# Side-chain changes in a minibinder against GumM

A phenylalanine projects from a helix of the bacterial protein GumM, where two helices of a 73-residue minibinder meet around it. The surrounding site is largely helical and hydrophobic, interspersed with charged residues.

Target sequence: MNTKKTIPIAGFPVVKTTASVLARYLQHAMWVNKKITLFFANTNFIVRCNHLLEKMRNASVTIVNDGVGMDIAAFLFGREAFKENLNGTDFIPHLLCGTGAPKRVFMLGGRPEILDKAVAHVGGPLKQIVVGSCDGYRGLQEQRDGLVALINRSQAEVVLVALGNPMQEEWILVNRQALNAKVVVGVGALFDFWGGYKPRAPHLVQRLRLEWLYRLCLEPRRLLRRYTFDILTFLLLCRKKSGS

Starting binder sequence: DIEELKKLSEREKGAFLVLYVHNRFFGDEEGTKELASYFSGEKRAVELFEKLKNDDSEELKELLREIARRLFQ

Computed backbone of the complex, before any changes:
Amino acid sequence: MNTKKTIPIAGFPVVKTTASVLARYLQHAMWVNKKITLFFANTNFIVRCNHLLEKMRNASVTIVNDGVGMDIAAFLFGREAFKENLNGTDFIPHLLCGTGAPKRVFMLGGRPEILDKAVAHVGGPLKQIVVGSCDGYRGLQEQRDGLVALINRSQAEVVLVALGNPMQEEWILVNRQALNAKVVVGVGALFDFWGGYKPRAPHLVQRLRLEWLYRLCLEPRRLLRRYTFDILTFLLLCRKKSGS
Amino acid sequence: DIEELKKLSEREKGAFLVLYVHNRFFGDEEGTKELASYFSGEKRAVELFEKLKNDDSEELKELLREIARRLFQ
Repeated sequence: MNTKKTIPIAGFPVVKTTASVLARYLQHAMWVNKKITLFFANTNFIVRCNHLLEKMRNASVTIVNDGVGMDIAAFLFGREAFKENLNGTDFIPHLLCGTGAPKRVFMLGGRPEILDKAVAHVGGPLKQIVVGSCDGYRGLQEQRDGLVALINRSQAEVVLVALGNPMQEEWILVNRQALNAKVVVGVGALFDFWGGYKPRAPHLVQRLRLEWLYRLCLEPRRLLRRYTFDILTFLLLCRKKSGS
Repeated sequence: DIEELKKLSEREKGAFLVLYVHNRFFGDEEGTKELASYFSGEKRAVELFEKLKNDDSEELKELLREIARRLFQ
């Protein structure tokens, strides 16, 4: 019901909305037993999940914007602006804690030690009911074909998947129909954040911001030959799609 | 001063675009000043950026979009 307005980013239909509207939409869907898949689109998502674009045009898939790169692309290539930054770090707690009874949450992904800490965060500070968890390494491999059944037996209302781009999106799209959970979300590095992962990269993230901007201006042809930076790949994909 | 922007070289237009986008979307004056130091060879672009950094006119936005399209040609 939030499909009235999207901003196409590299062909992805990214919903133009607010956290409050999105949370109400998802909570309503759970009340009426409607299955929703939620993805947070940042620059890495756009670059790494491009091959999944057609599968994501499904009405049950909602894609929202995450980060300034999406705002830049909307400004430069879409002539529109997103209303809010809908990053998962802020949005998921808002969704879970916003109204009603504690949600039944299943958590898939992360390293075992980080997952344990993320589970404690969701069950403790966020006051939700963690009905099960499975790490993204050995746990995922050992469960294989049994994982969907495990999740369904847990009666999870919300499944948080933290396997990274594109693995989390691939796993979700393959298994979505078989999952009973009403809300399934690809959350990327959220478990690392909850698990107390120290962002080693504040300097690196800032340098990458400056580096890609600097290189964009000095040698555009050379940047195209060195198409290994996610932000440059993102902008190139956005430019190609805006031209069609 | 939008007319002066149109007269810049392609390299200078690129420097202007980078500074404008960084200032608009990162909102970090310290980071924007640091970035401007990398463009010390494009003094006209830096000077025009300082004059136009808060300009939100549709004319400027369309010019910025044209510059971006050329950079990703």

All structures here are models, and every effect on binding is a computed estimate that no experiment has checked. Each round changes the working design, the best binder so far, and is judged against it.

## F25R/F72L

F25R/F72L is predicted to be severely damaging and is discarded. Binder F25, on helix 2, originally lies against target V68, D71, I72 and F75, while binder F72, on helix 5, meets target L216, L235, L236 and R239. The variant cannot be placed reliably on GumM. Lost aromatic packing is a plausible cause, though the two changes cannot be separated.

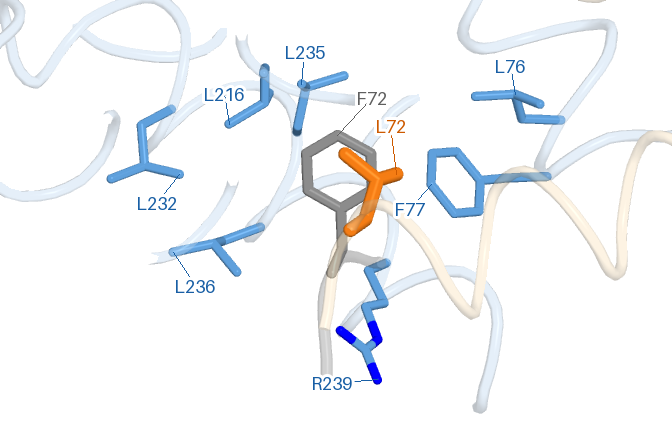
F72L is shown near target L216, L235, L236 and R239, with the old side chain gray, the new one orange and target residues blue. The close-ups each come from a single predicted structure, whose polar contacts are dashed; the description keeps to bonds found in a majority of the models.

## Y38R

Y38R is predicted to boost binding greatly and enters the working design. The tyrosine, on binder helix 3, rests against target Y214. Arginine preserves that contact and adds a salt bridge to target E211, suggesting that its long stem and charged tip suit this pairing of ring and acid. Binder H22 and D28 also gain hydrogen bonds to target R209 and Q206, respectively, and binder E34 reaches target L210.

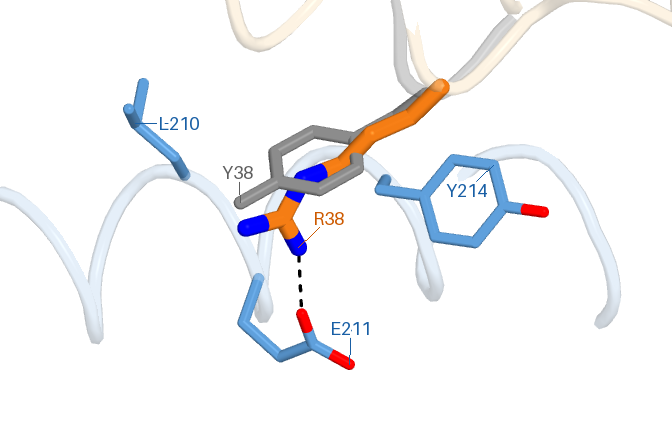
Y38R is shown with target L210, E211 and Y214.

## F25M/L71F

The prediction for F25M/L71F is highly harmful, and neither change is kept. Beforehand, binder F25 covers the patch around target I72, and binder L71 on helix 5 touches target L216 and P220. No dependable bound arrangement emerges afterward, so either the lost ring or the added bulk could be responsible.

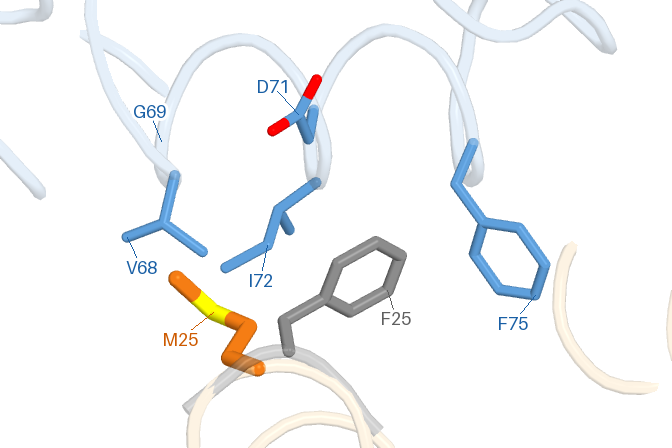
F25M, laid onto the earlier design's pose, appears beside target V68, D71, I72 and F75.

## V21I

V21I is predicted to be tolerated without benefit, so valine stays. On binder helix 2, isoleucine extends the contact from target I72 to F75 and L76, while binder R69 loses its packing against target R239. Touching more surface need not improve a design.

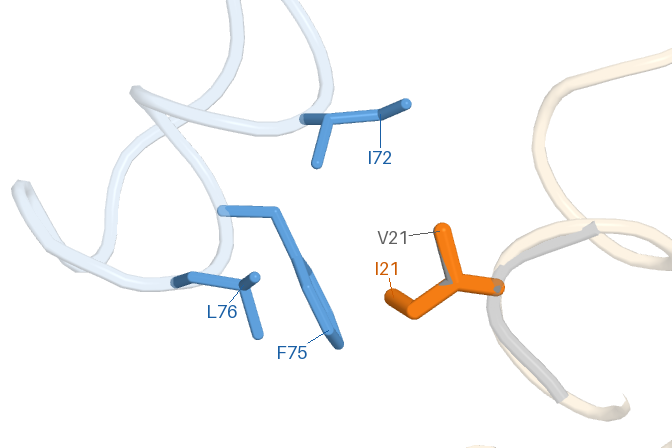
V21I is shown with target I72, F75 and L76.

## Y20I

Y20I is expected to diminish binding and is set aside. The tyrosine on binder helix 2 only grazes target F75, and isoleucine makes no consistent contact, although binder F72 gains one with target L224. These small differences do not readily explain the loss.

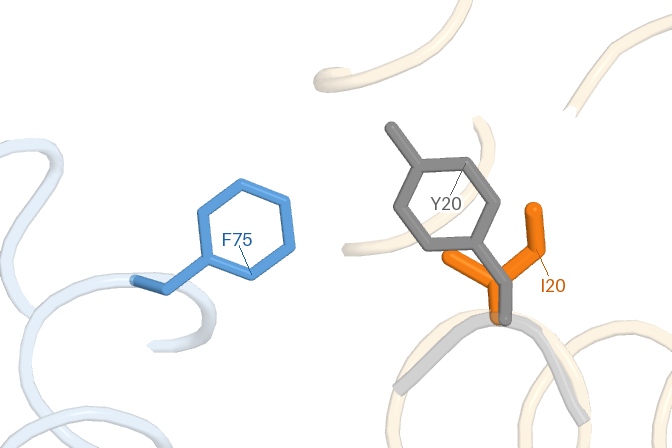
Y20I appears beside target F75.

## R38F

R38F is predicted to be strongly damaging, so arginine remains. Phenylalanine still meets target Y214 but cannot form the salt bridge to target E211. Binder H22 also loses its hold on target R209 and L213, and binder F26 parts from R209. With both aromatic residues faring worse than arginine, the charge pair probably matters here.

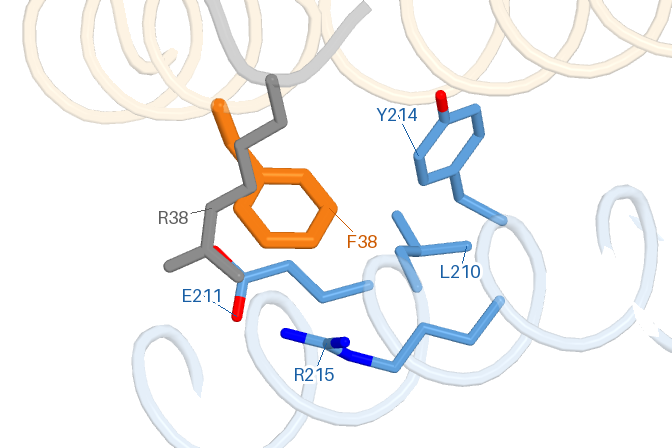
R38F is shown with target L210, E211, Y214 and R215.

## A15I/L35K

Together, A15I/L35K is predicted to diminish binding sharply and is dropped. Binder A15 on helix 2 initially brushes target C217, and binder L35 on helix 3 sits among target L210, L213 and Y214. The variant has no reliable placement. Burying lysine's charge in that hydrophobic patch could be costly, but crowding from isoleucine may also contribute.

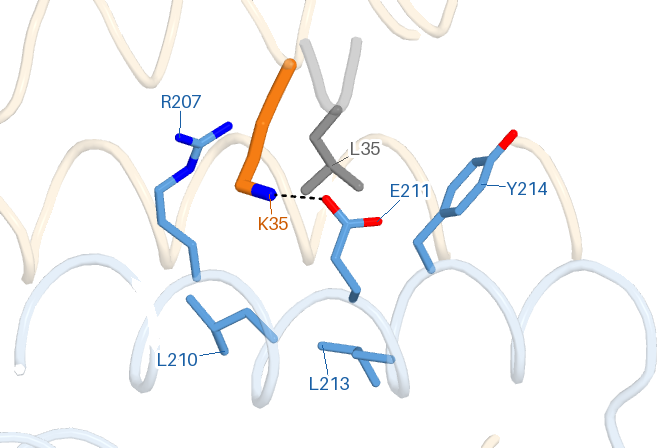
L35K appears among target L210, E211, L213 and Y214.

## V18A/L64I

V18A/L64I is predicted to be advantageous, and both changes are carried forward. Alanine on binder helix 2 keeps valine's contact with target L213. On helix 5, isoleucine trades leucine's packing against target F75 for glancing contact with F75 and L76, while binder E62 and R65 gain packing against target R79 and F75, respectively. The helices may settle more comfortably, though neither change can be credited alone.

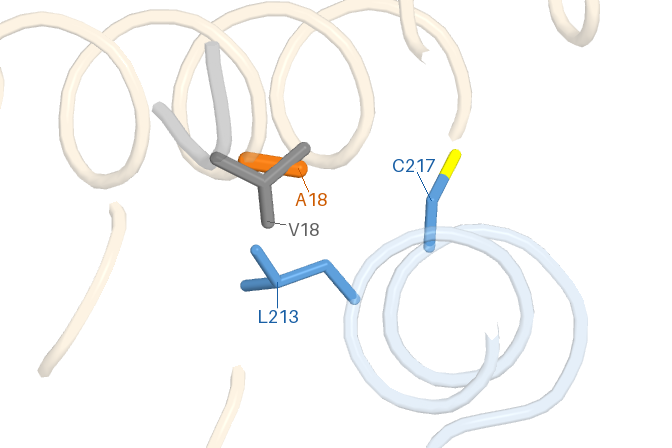
V18A is shown with target L213 and C217.

## R38Y/R69E

R38Y/R69E is predicted to be harmful and is not retained. Tyrosine keeps the contact with target Y214 but forfeits the bridge to target E211. On binder helix 5, glutamate replaces a like-charge encounter with target R79 by a salt bridge, preserving contacts with target F77 and R239. The new charge pair apparently fails to compensate for the lost one.

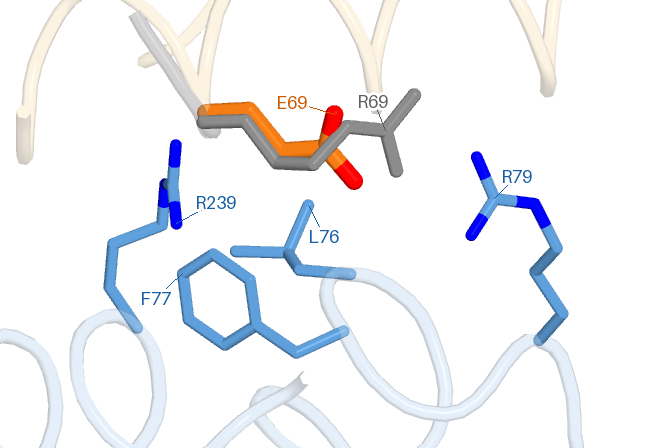
R69E appears beside target L76, F77, R79 and R239.

## D55N

D55N is expected to be harmless but neutral, leaving the working design as it is. Neither residue at this binder loop position contacts GumM consistently, which may explain why removing the charge matters little.

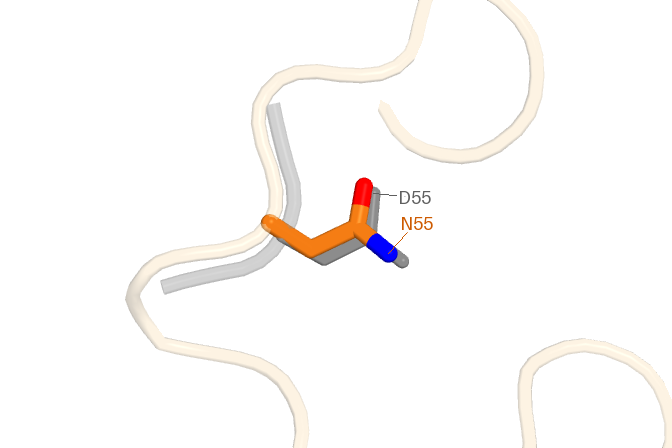
D55N is shown with no target residue near enough to draw.

## A68M

Predicted binding diminishes markedly with A68M, which is rejected. Alanine on binder helix 5 fits against target L76, and methionine reaches target F75 as well. Despite gains elsewhere, binder Y20 and V21 lose their contacts with target F75 and I72, and binder H22 loses its hydrogen bond to target R209. The longer side chain probably displaces helix 2.

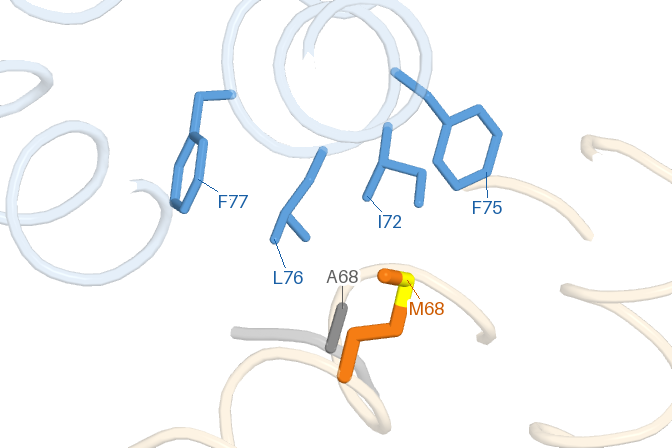
A68M is shown with target I72, F75, L76 and F77.

## H22F/F72A

H22F/F72A is predicted to be very damaging and goes no further. Phenylalanine on binder helix 2 retains packing against target L210 and L213 and adds Q206, but lacks histidine's hydrogen bond to target R209. Alanine at binder position 72 touches only target R239, abandoning L216, L235 and L236. Either the polar or the hydrophobic loss could dominate.

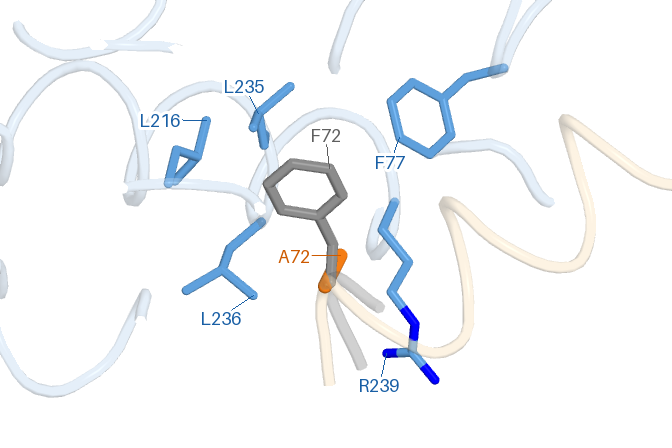
F72A appears near target F77, L216, L235, L236 and R239.

## F25A

F25A alone is predicted to be severely harmful, so phenylalanine stays. Without the ring that spans target V68, D71, I72 and F75, the binder cannot be positioned with confidence. This round isolates position 25 and suggests that its replacement contributed to the earlier paired losses.

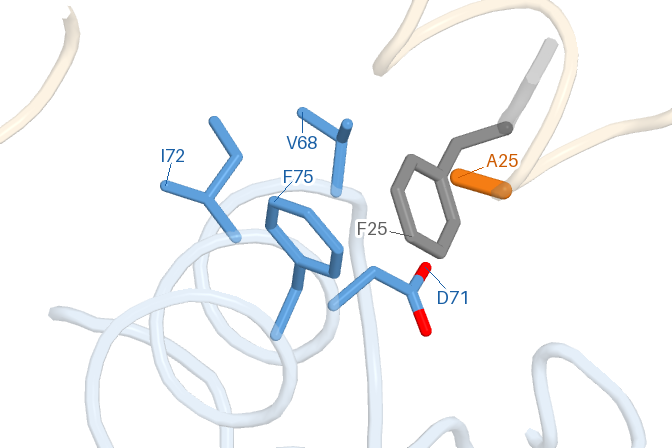
F25A is shown with target V68, D71, I72 and F75.

## K43P/L71I

K43P/L71I is predicted to be helpful and joins the working design. Position 43, on binder helix 4, has no persistent target contact before or after. Binder I71 keeps target L216 but releases P220, and binder H22 loses target L210. The contacts do not explain the gain; proline might favor the local backbone shape, but its effect is not isolated.

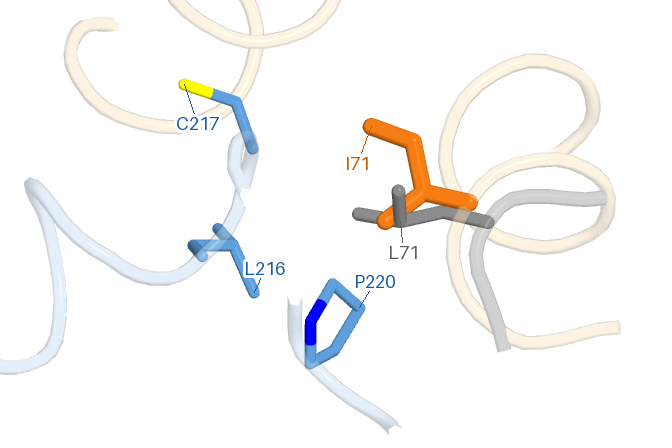
L71I appears beside target L216, C217 and P220.

## F39W/E62Q

For F39W/E62Q, the predicted effect is strongly damaging, and both are discarded. On binder helix 3, tryptophan adds a hydrogen bond to target Y214 and exchanges target C217 for L218. Glutamine on helix 5 gives up the salt bridge to target R79. Binder L35 and R38 also lose packing against target L213 and Y214, respectively, so crowding may compound the lost charge pair.

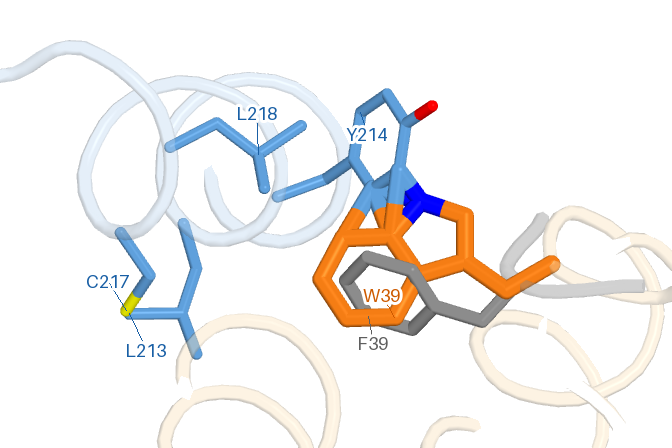
F39W is shown with target L213, Y214, C217 and L218.

## F25M/F39I

F25M/F39I is expected to diminish binding greatly and is not adopted. It removes the binder rings facing the target I72 patch and target Y214 and C217, leaving no trustworthy bound model. This agrees with a need for F25 but says little about isoleucine at position 39.

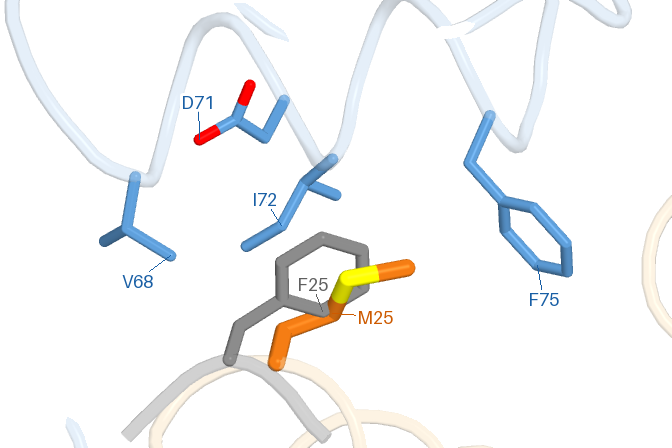
F25M appears beside target V68, D71, I72 and F75.

## A15W/F39W

A15W/F39W is predicted to be harmful, and the working design stands. Binder W15 loses alanine's faint contact with target C217, and binder W39 retains only target Y214. Binder R38 again separates from Y214, and binder H22 loses its hydrogen bond to target R209. The larger rings may disturb their neighbors.

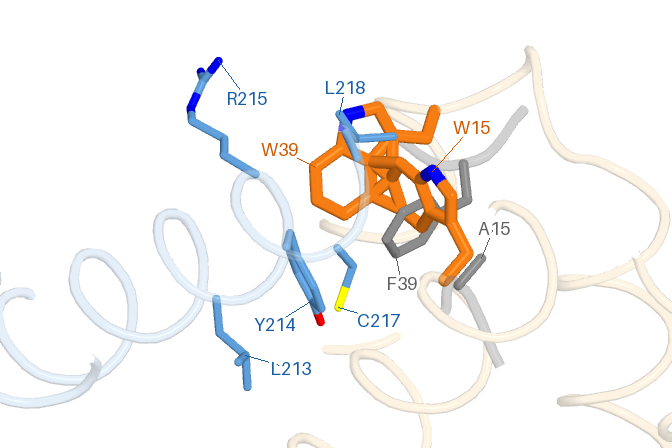
F39W and A15W are shown with target L213, Y214, C217 and L218.

## The design carrying V18A/Y38R/K43P/L64I/L71I

The best design overall is predicted to bind far better than the starting one, and its interface is modeled with confidence.

Final binder sequence: DIEELKKLSEREKGAFLALYVHNRFFGDEEGTKELASRFSGEPRAVELFEKLKNDDSEELKELIREIARRIFQ

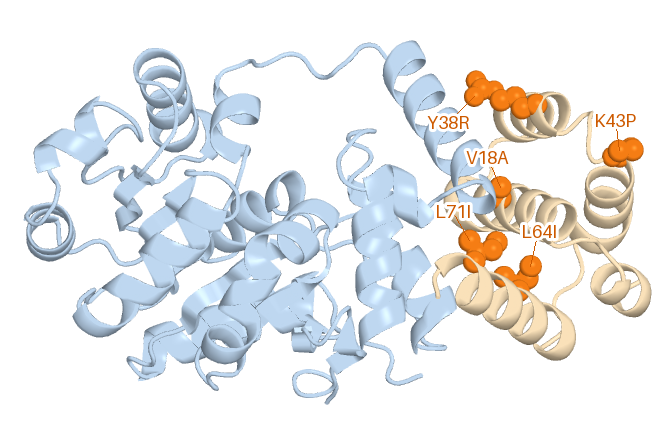
The final complex shows the target in pale blue, the binder in pale orange and side chains that differ from the start as orange spheres.

The predictions favor phenylalanine at binder position 25, covering the patch around target I72 and F75, and arginine at 38, pairing with target E211 while lying against Y214. Evidence from paired changes more tentatively supports a hydrogen-bonding histidine at binder position 22, leucine at 35, glutamate at 62 opposite target R79, and phenylalanines at 39 and 72. Alanine suits binder position 68 and, alongside I64, position 18, while P43 and I71 are favored as a pair.

The models argue against removing the ring at binder position 25, replacing the arginine at 38 with a neutral aromatic, lengthening 68 to methionine, or putting isoleucine at 20. Lysine at 35 and tryptophan at 39 also look best avoided, although each appears only alongside another change.